# A nanobody on the helix and strand edge of Tropicimonas acylphosphatase

The binder covers a helix of Tropicimonas acylphosphatase, the loop that follows it, and a short strand near the target's C terminus. This surface mixes charged side chains with small hydrophobic patches and exposed backbone. All structures and binding effects described here come from computational prediction, not from experiments.

Target sequence: MEWDVVKVRVHGRVQGVGYRAWCREEAAVRGLNGWVRNESDGSVTVLIAGPTSTVAEMARLLEHGPSAARVTEVESAHHSGKVAQGFRIEL

Starting nanobody (VHH): QVQLVETGGGLVQAGGSLRLSCVASGGTISGYVVGWFRQAPGKERDFVAGISVRTGKTYYQDSVKGRFTISRDNAKNTVYLQMNSLKPEDTAVYYCKARDLGGDDGEPDPDVWGRGTLVTVSS

Predicted structure:
């Protein structure tokens, strides 16, 4: 089983729309580790770690977000480094 | 602190069915997400299915969609994995894992693991 760690940057109307809480639940139900954070430029950054296929599915989900979000652009890249067990909303 | 025990594993012929139970004690899992994982000999532990106990939302790996169903019984503080149309490649030790989503922002949601239950599917 291949394991992947991907950092995703999500642009658009993505803050103040429940994006982080939605992301935490979707990641948790898929058994993923990582975190999600609002950025000062209005974007959201997500780190997701887990099985490659599950990370890929989560990344596709991030392109849409919760119903109140309007995603305009998503950037993703492989991330190196250890990821703590669990998922958190980062302050 | 929540503890998890898996039951229901065993030997079954291909095409058969088993129902696994993940019984929680030491606290309610009503705010948790519970997942099933499996580990075949010599392989890494793979995600199988997950459920939000609060909402009932489910997710399945592609290899088990249509064959496996995850469900909950809040009164019994238990999550089930119904496994139908079993194949030899489903042979593994099955673990349940619970993650409490009620934790504080800035802290990881810790995982709690069961000890596992062996499922063997013979051809």

Residues are numbered sequentially along each chain, without an antibody numbering scheme. At the outset, the binder's CDR2 meets target Glu25, Glu26 and Arg30, while CDR1 rests against target Ala28 and Val29. CDR3 reaches from target Arg24 to the strand at Phe87 to Ile89. Each variant is made from, and compared with, the parent, meaning the best design so far.

## CDR1 and the helix face

The CDR1 mutation p.Gly31Asn is predicted to be tolerated, ranking level with the parent. Neither glycine nor asparagine makes lasting contact with the target, so the added amide has no evident partner. The parent is kept.

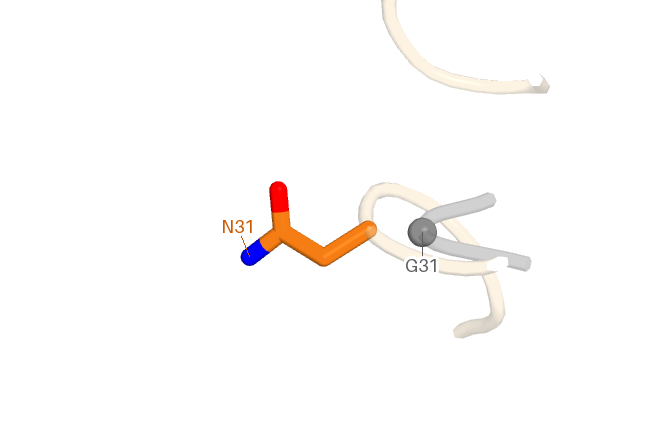
Close-up of p.Gly31Asn, with old side chains gray, new ones orange and target residues blue, though none is near enough to appear here. In every panel, a dashed line is a polar contact in that particular model; the text follows the consensus of the predictions, so the two can differ.

Combining p.Tyr59Gln in CDR2 with p.Gly103Glu in CDR3 is predicted to be severely damaging. The parent's Tyr59 lies against target Arg30 and hydrogen bonds to target Glu57, whereas Gly103 only grazes target Arg24. The variant cannot be placed reliably on the target. Losing the ring is a plausible cause, but the two mutations are not separated.

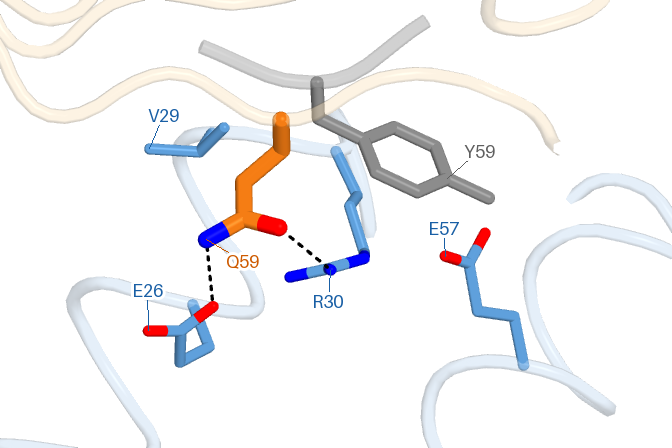
The p.Tyr59Gln site with target Glu26, Val29, Arg30 and Glu57.

With p.Val33Thr in CDR1, the design comes out behind in the prediction. Val33 sits against target Ala28 and Val29, and the threonine variant has no dependable binding geometry. Threonine keeps valine's shape but swaps a methyl for a hydroxyl, which suggests that this patch prefers a nonpolar partner.

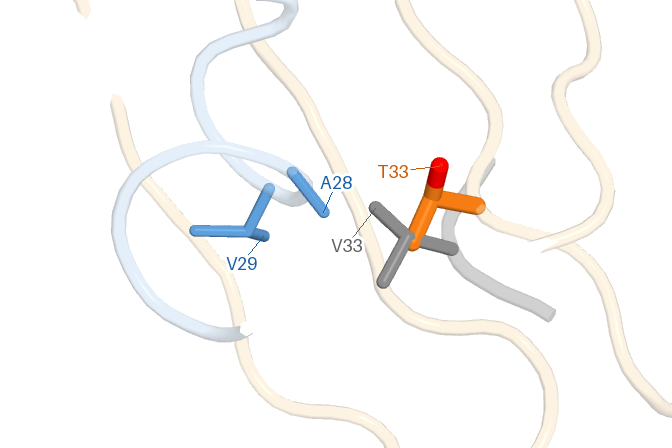
The p.Val33Thr site with target Ala28 and Val29.

## CDR3 and CDR2 side chains

The CDR3 pair p.Asp105Gln and p.Asp111Asn leaves the predicted ranking essentially unchanged. Asp105 rests on target Ile89 and Leu91, while Gln105 merely brushes target Arg20. Position 111 loses its faint contact with target Gln85 and Gly86, and binder Arg99 gains contact with target Arg24. Neither acidic group appears essential, and the parent stays.

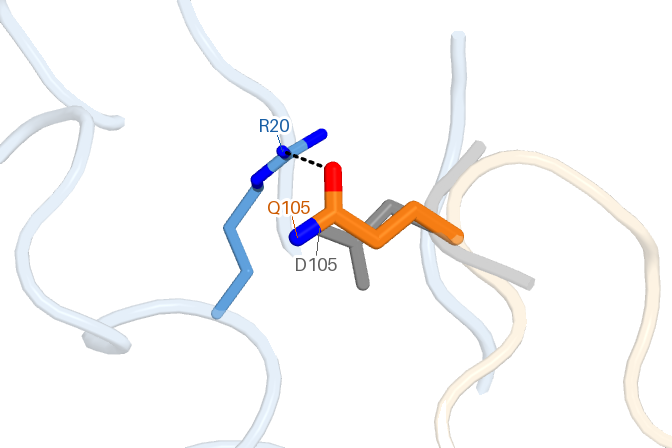
The p.Asp105Gln site with target Arg20, the old binder overlaid on the new pose.

A variant carrying p.Tyr59Gln and the CDR3 mutation p.Asp100Tyr underperforms in silico. Asp100 has only marginal contact with target Arg24, whereas Tyr59 engages target Arg30 and Glu57. The modelled placement is too uncertain to read new contacts. Suspicion falls again on position 59, although the bulky Tyr100 may contribute.

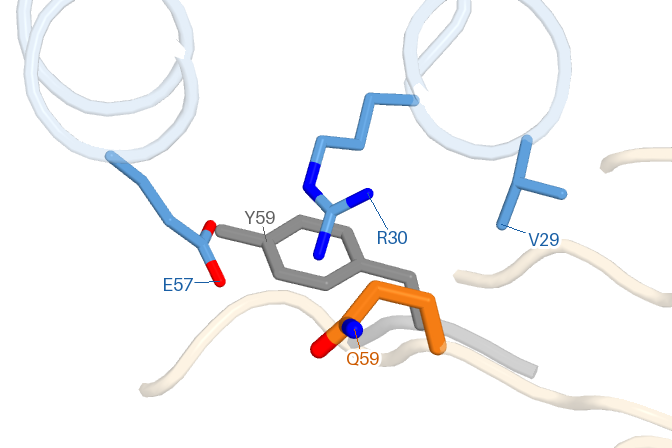
The p.Tyr59Gln site with target Val29, Arg30 and Glu57.

In CDR3, p.Pro108Tyr is predicted to be tolerated, with no clear gain or loss. Proline leans on target Arg88, while tyrosine finds no consistent partner. The proline contact therefore seems dispensable, but the mutation is not adopted.

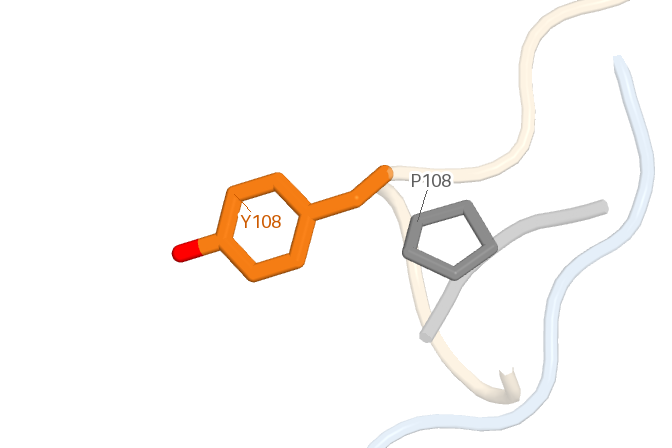
The p.Pro108Tyr site, the old binder overlaid on the new pose, with no target residue in range.

Together, p.Ser52Thr in CDR2 and p.Arg99Asp in CDR3 are predicted to destabilize the complex severely. In the parent, Ser52 hydrogen bonds to target Glu25. Arg99 bonds to target Asn33 and the Leu32 backbone, and lies against target Gly86. No reliable arrangement emerges for the variant. A short, negative aspartate is unlikely to replace arginine's long reach and donor groups, though Thr52 could also interfere.

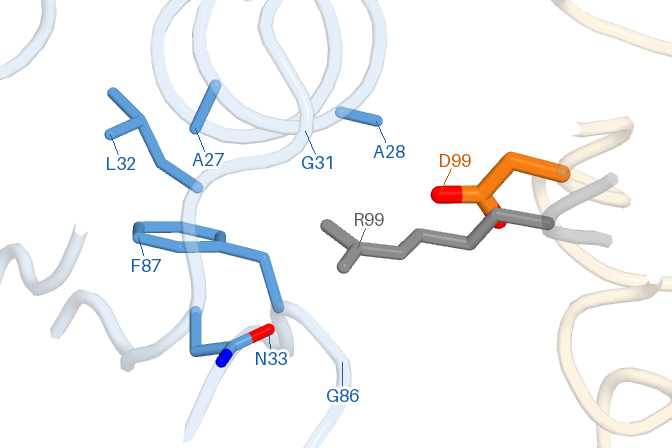
The p.Arg99Asp site with target Ala27, Ala28, Gly31, Leu32, Asn33, Gly86 and Phe87.

The variant with p.Lys57Trp in CDR2 and p.Asp111Lys in CDR3 ranks far worse. Lys57 forms a salt bridge with target Glu26, which tryptophan cannot make, and the other mutation reverses a charge at the rim near target Gln85 and Gly86. Either could matter, and the variant's position on the target is unresolved.

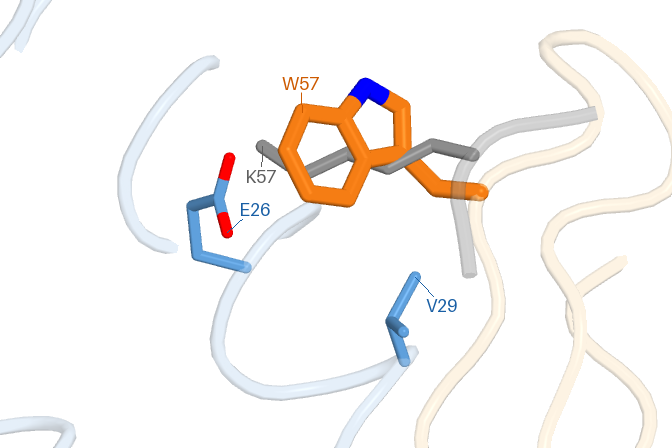
The p.Lys57Trp site with target Glu26 and Val29.

## Target Glu25 and the strand edge

Pairing p.Thr55Ser in CDR2 with p.Pro108Ala comes out ahead in the prediction. Thr55 only skims target Glu25, but Ser55 hydrogen bonds to it. Ala108 retains just a trace of proline's contact with target Arg88. Binder Ser52 and framework Phe47 also gain contact with target Glu25 and Val29, respectively. The extra hydrogen bond is an attractive explanation, though neither mutation is tested alone. Both enter the new parent.

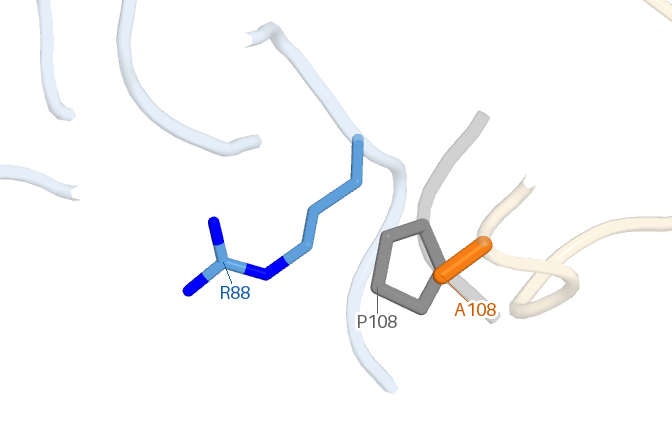
The p.Pro108Ala site with target Arg88, the old binder overlaid on the new pose.

The adjacent CDR3 mutations p.Asp104Glu and p.Asp105Tyr are predicted to be advantageous. In the current parent's model, Asp105 forms a salt bridge with target Arg20. Tyr105 instead covers target Ile89 and Leu91, a hydrophobic surface suited to a ring, while Glu104 loses aspartate's slight contact with target Arg24.

Binder Gly106 regains a backbone hydrogen bond to target Ile89, and binder Asp109 regains its salt bridge to target Arg24. Two hydrogen bonds disappear, from binder Tyr59 to target Glu57 and from binder Arg99 to the target Phe87 backbone. The pair may seat CDR3 better overall, and both mutations are carried forward.

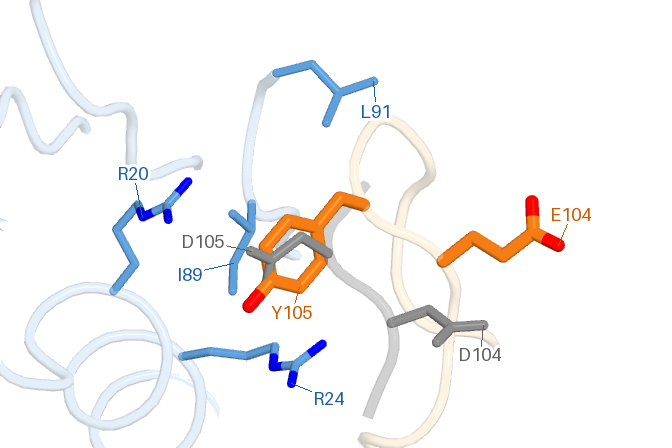
The p.Asp105Tyr and p.Asp104Glu sites with target Arg20, Arg24, Ile89 and Leu91, the old binder overlaid on the new pose.

Introducing p.Glu107Tyr and p.Asp109Ile into CDR3 puts the design far behind in the prediction. Asp109 supplies the salt bridge to target Arg24 and a backbone hydrogen bond to target Phe87, while Glu107 is only loosely against target Arg88. Neither replacement holds a contact. The binder moves, and its Arg54 loses a salt bridge to target Glu25, suggesting that CDR3 helps orient the whole interface.

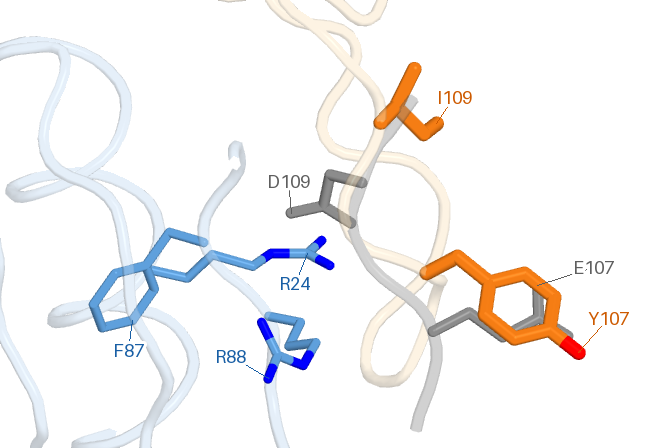
The p.Asp109Ile and p.Glu107Tyr sites with target Arg24, Phe87 and Arg88.

The CDR2 mutation p.Val53Ile outperforms the parent in silico. Neither side chain makes persistent contact with the target, so the contacts do not explain the gain. Ile53 is kept in the new parent.

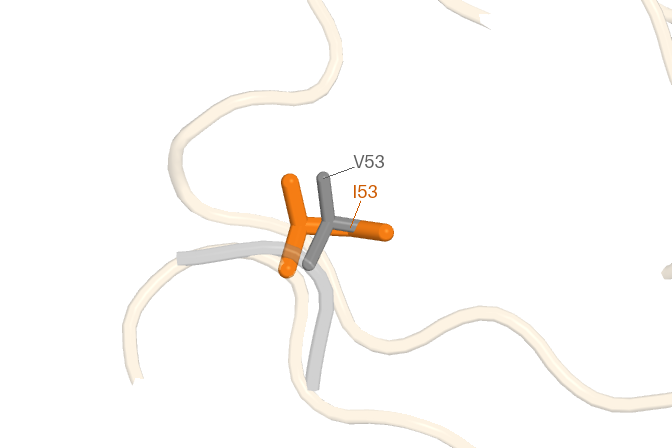
The p.Val53Ile site, with no target residue in range.

## The Val29 patch and the Arg24 region

The combination of p.Val33Asn and the CDR2 mutation p.Gly50Leu ranks much worse than the parent. Val33 covers target Ala28 and Val29, and Gly50 lies just within reach of the same valine. The variant has no trustworthy docking geometry. Asparagine may be too polar, as threonine seemed to be, and leucine may crowd the site.

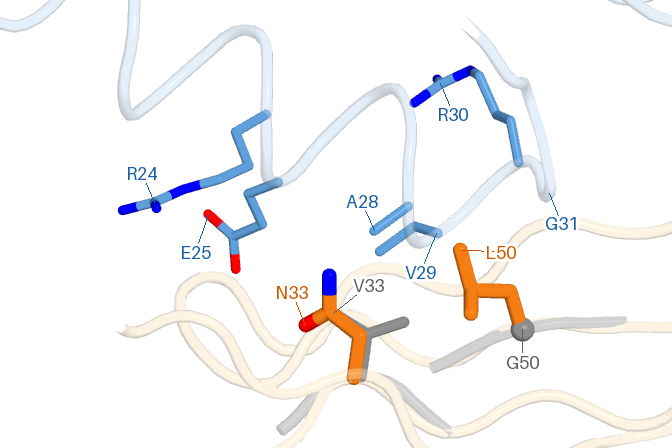
The p.Val33Asn and p.Gly50Leu variant overlaid on the earlier pose, with target Arg24, Glu25, Ala28, Val29, Arg30 and Gly31.

A large predicted loss follows p.Tyr59Ile with p.Gly103Glu. Tyr59 now spans target Val29, Arg30 and Thr54, but isoleucine reaches only the first two. Glu103 adds a backbone hydrogen bond to target Arg24. The binder nevertheless repositions, its Gln61 loses a hydrogen bond to target Thr54, and its Glu44 approaches the like-charged target Glu2. Hydrophobicity alone may not replace the ring's reach, though Glu103 could share the blame.

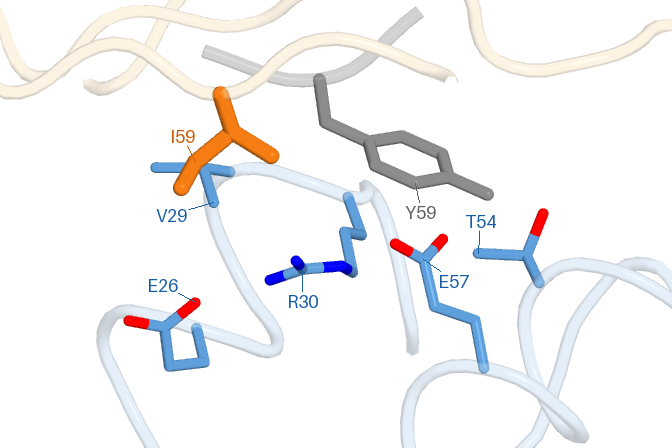
The p.Tyr59Ile site with target Glu26, Val29, Arg30, Thr54 and Glu57.

On its own, p.Ala108Arg is predicted to be highly damaging. Alanine lightly contacts target Phe87 and Arg88, whereas arginine holds no contact. The binder is displaced, breaking the bond between its Gly106 and the target Ile89 backbone. Because tyrosine is tolerated here in an earlier parent, positive charge near target Arg88 is a likelier cause than bulk alone.

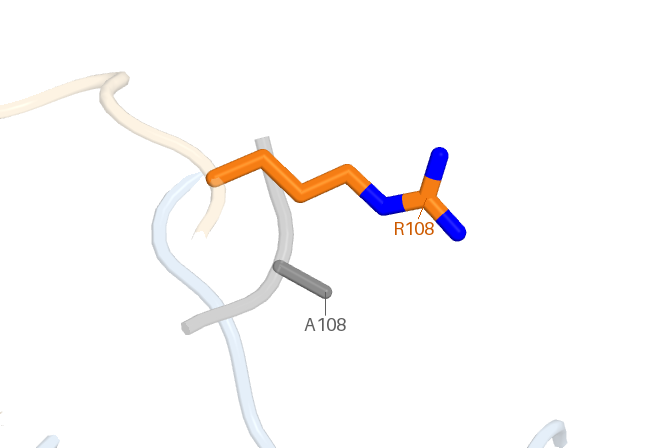
The p.Ala108Arg site, the old binder overlaid on the new pose, with no target residue in range.

The CDR3 mutations p.Leu101Thr and p.Asp109Asn underperform by a wide margin in silico. Thr101 keeps the backbone hydrogen bond to target Arg24 but loses leucine's packing against target Arg24 and Glu25. Asn109 loses the bonds to target Arg24 and Phe87 and only grazes target Gln85. The binder reorients, plausibly because its hold around the arginine weakens at two points.

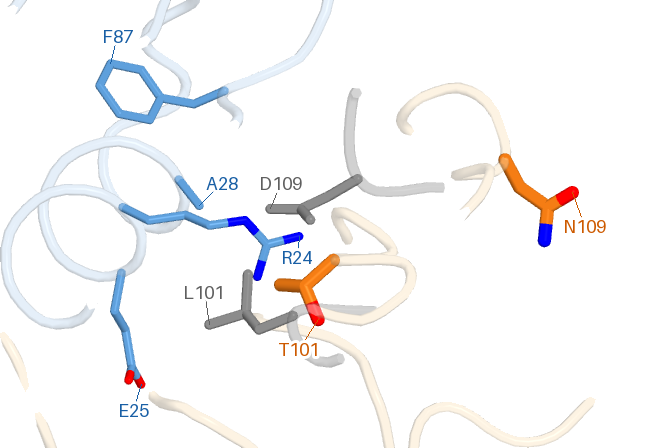
The p.Leu101Thr and p.Asp109Asn sites with target Arg24, Glu25, Ala28 and Phe87.

With p.Gly50Glu and p.Asp109Ser, the complex is predicted to be greatly destabilized. Glutamate adds bulk and charge where glycine sits near target Val29, and serine cannot form aspartate's salt bridge to target Arg24. The variant's placement is unreliable, so these explanations remain tentative.

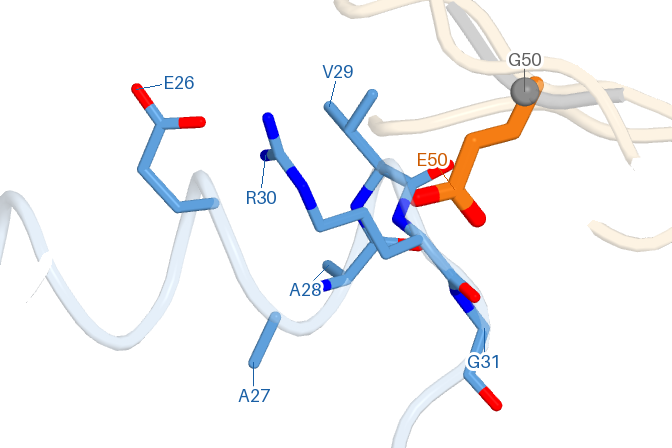
The p.Gly50Glu variant overlaid on the earlier pose, with target Glu26, Ala27, Ala28, Val29, Arg30 and Gly31.

Replacing two tyrosines, through p.Tyr59Gln and p.Tyr105Ser, ranks far worse. Gln59 keeps contact with target Val29 and hydrogen bonds to target Arg30, but no longer reaches target Thr54. Ser105 touches target Leu91 but gives up target Ile89. Binder Phe47, Ser52 and Lys57 also lose contacts. The smaller polar side chains probably cover too little surface.

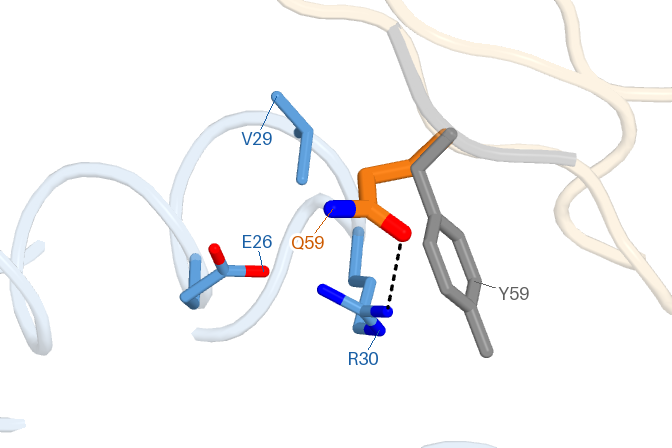
The p.Tyr59Gln site with target Glu26, Val29 and Arg30, the old binder overlaid on the new pose.

The pair p.Leu101Met and p.Tyr105Arg falls far behind in the prediction. Met101 preserves leucine's contacts and adds target Ala28. Arg105 makes a backbone hydrogen bond to target Ile89 but abandons tyrosine's packing against that residue and target Leu91. The binder settles differently, and its Ser55 loses the bond to target Glu25. Arginine looks the poorer fit, although its effect is not isolated.

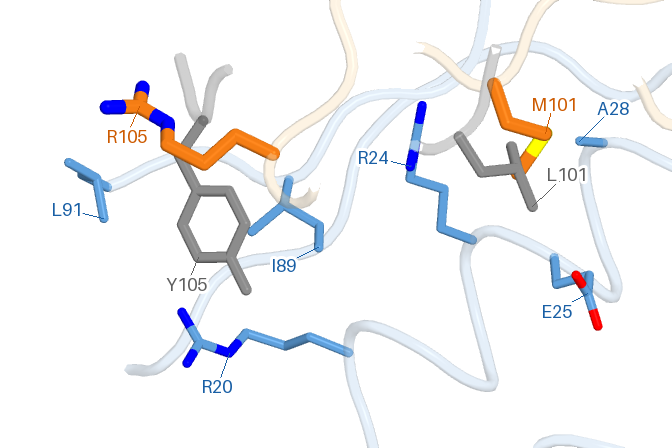
The p.Leu101Met and p.Tyr105Arg sites with target Arg20, Arg24, Glu25, Ala28, Ile89 and Leu91.

## The assembled interface

The best design carries p.Val53Ile, p.Thr55Ser, p.Asp104Glu, p.Asp105Tyr and p.Pro108Ala. It ranks far better than the starting nanobody, and its interface is predicted with confidence.

Final sequence: QVQLVETGGGLVQAGGSLRLSCVASGGTISGYVVGWFRQAPGKERDFVAGISIRSGKTYYQDSVKGRFTISRDNAKNTVYLQMNSLKPEDTAVYYCKARDLGGEYGEADPDVWGRGTLVTVSS

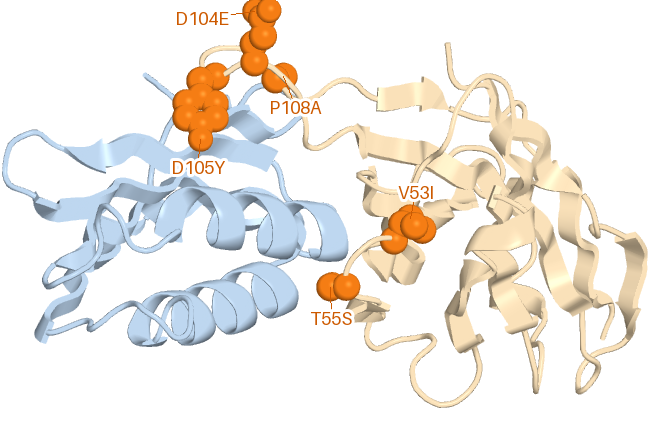
The whole final complex, with the target pale blue, the binder pale orange and side chains that differ from the start as orange spheres.

## What this target wants

Along the target helix, the predictions favor small hydroxyls at binder positions 52 and 55 for Glu25, and lysine at 57 for Glu26. The target patch from Ala28 to Gly31 suits nonpolar and aromatic partners: binder Val33, Phe47 and Tyr59, with Gly50 leaving room. Binder Gln61 adds a hydrogen bond to target Thr54, and Ile53 is favored without a direct contact.

In CDR3, the predictions favor Leu101 and an acidic Asp109 around target Arg24, Arg99 beside target Gly86, and Tyr105 over target Ile89 and Leu91. Backbone hydrogen bonds from binder Gly106 and Asp109 secure the target's strand edge.

The clearest changes to avoid are a polar residue at binder position 33 and arginine at 108, both disfavored as single mutations. Replacing Tyr59 or Asp109, or enlarging Gly50, also ranks worse every time, though that evidence comes only from paired mutations.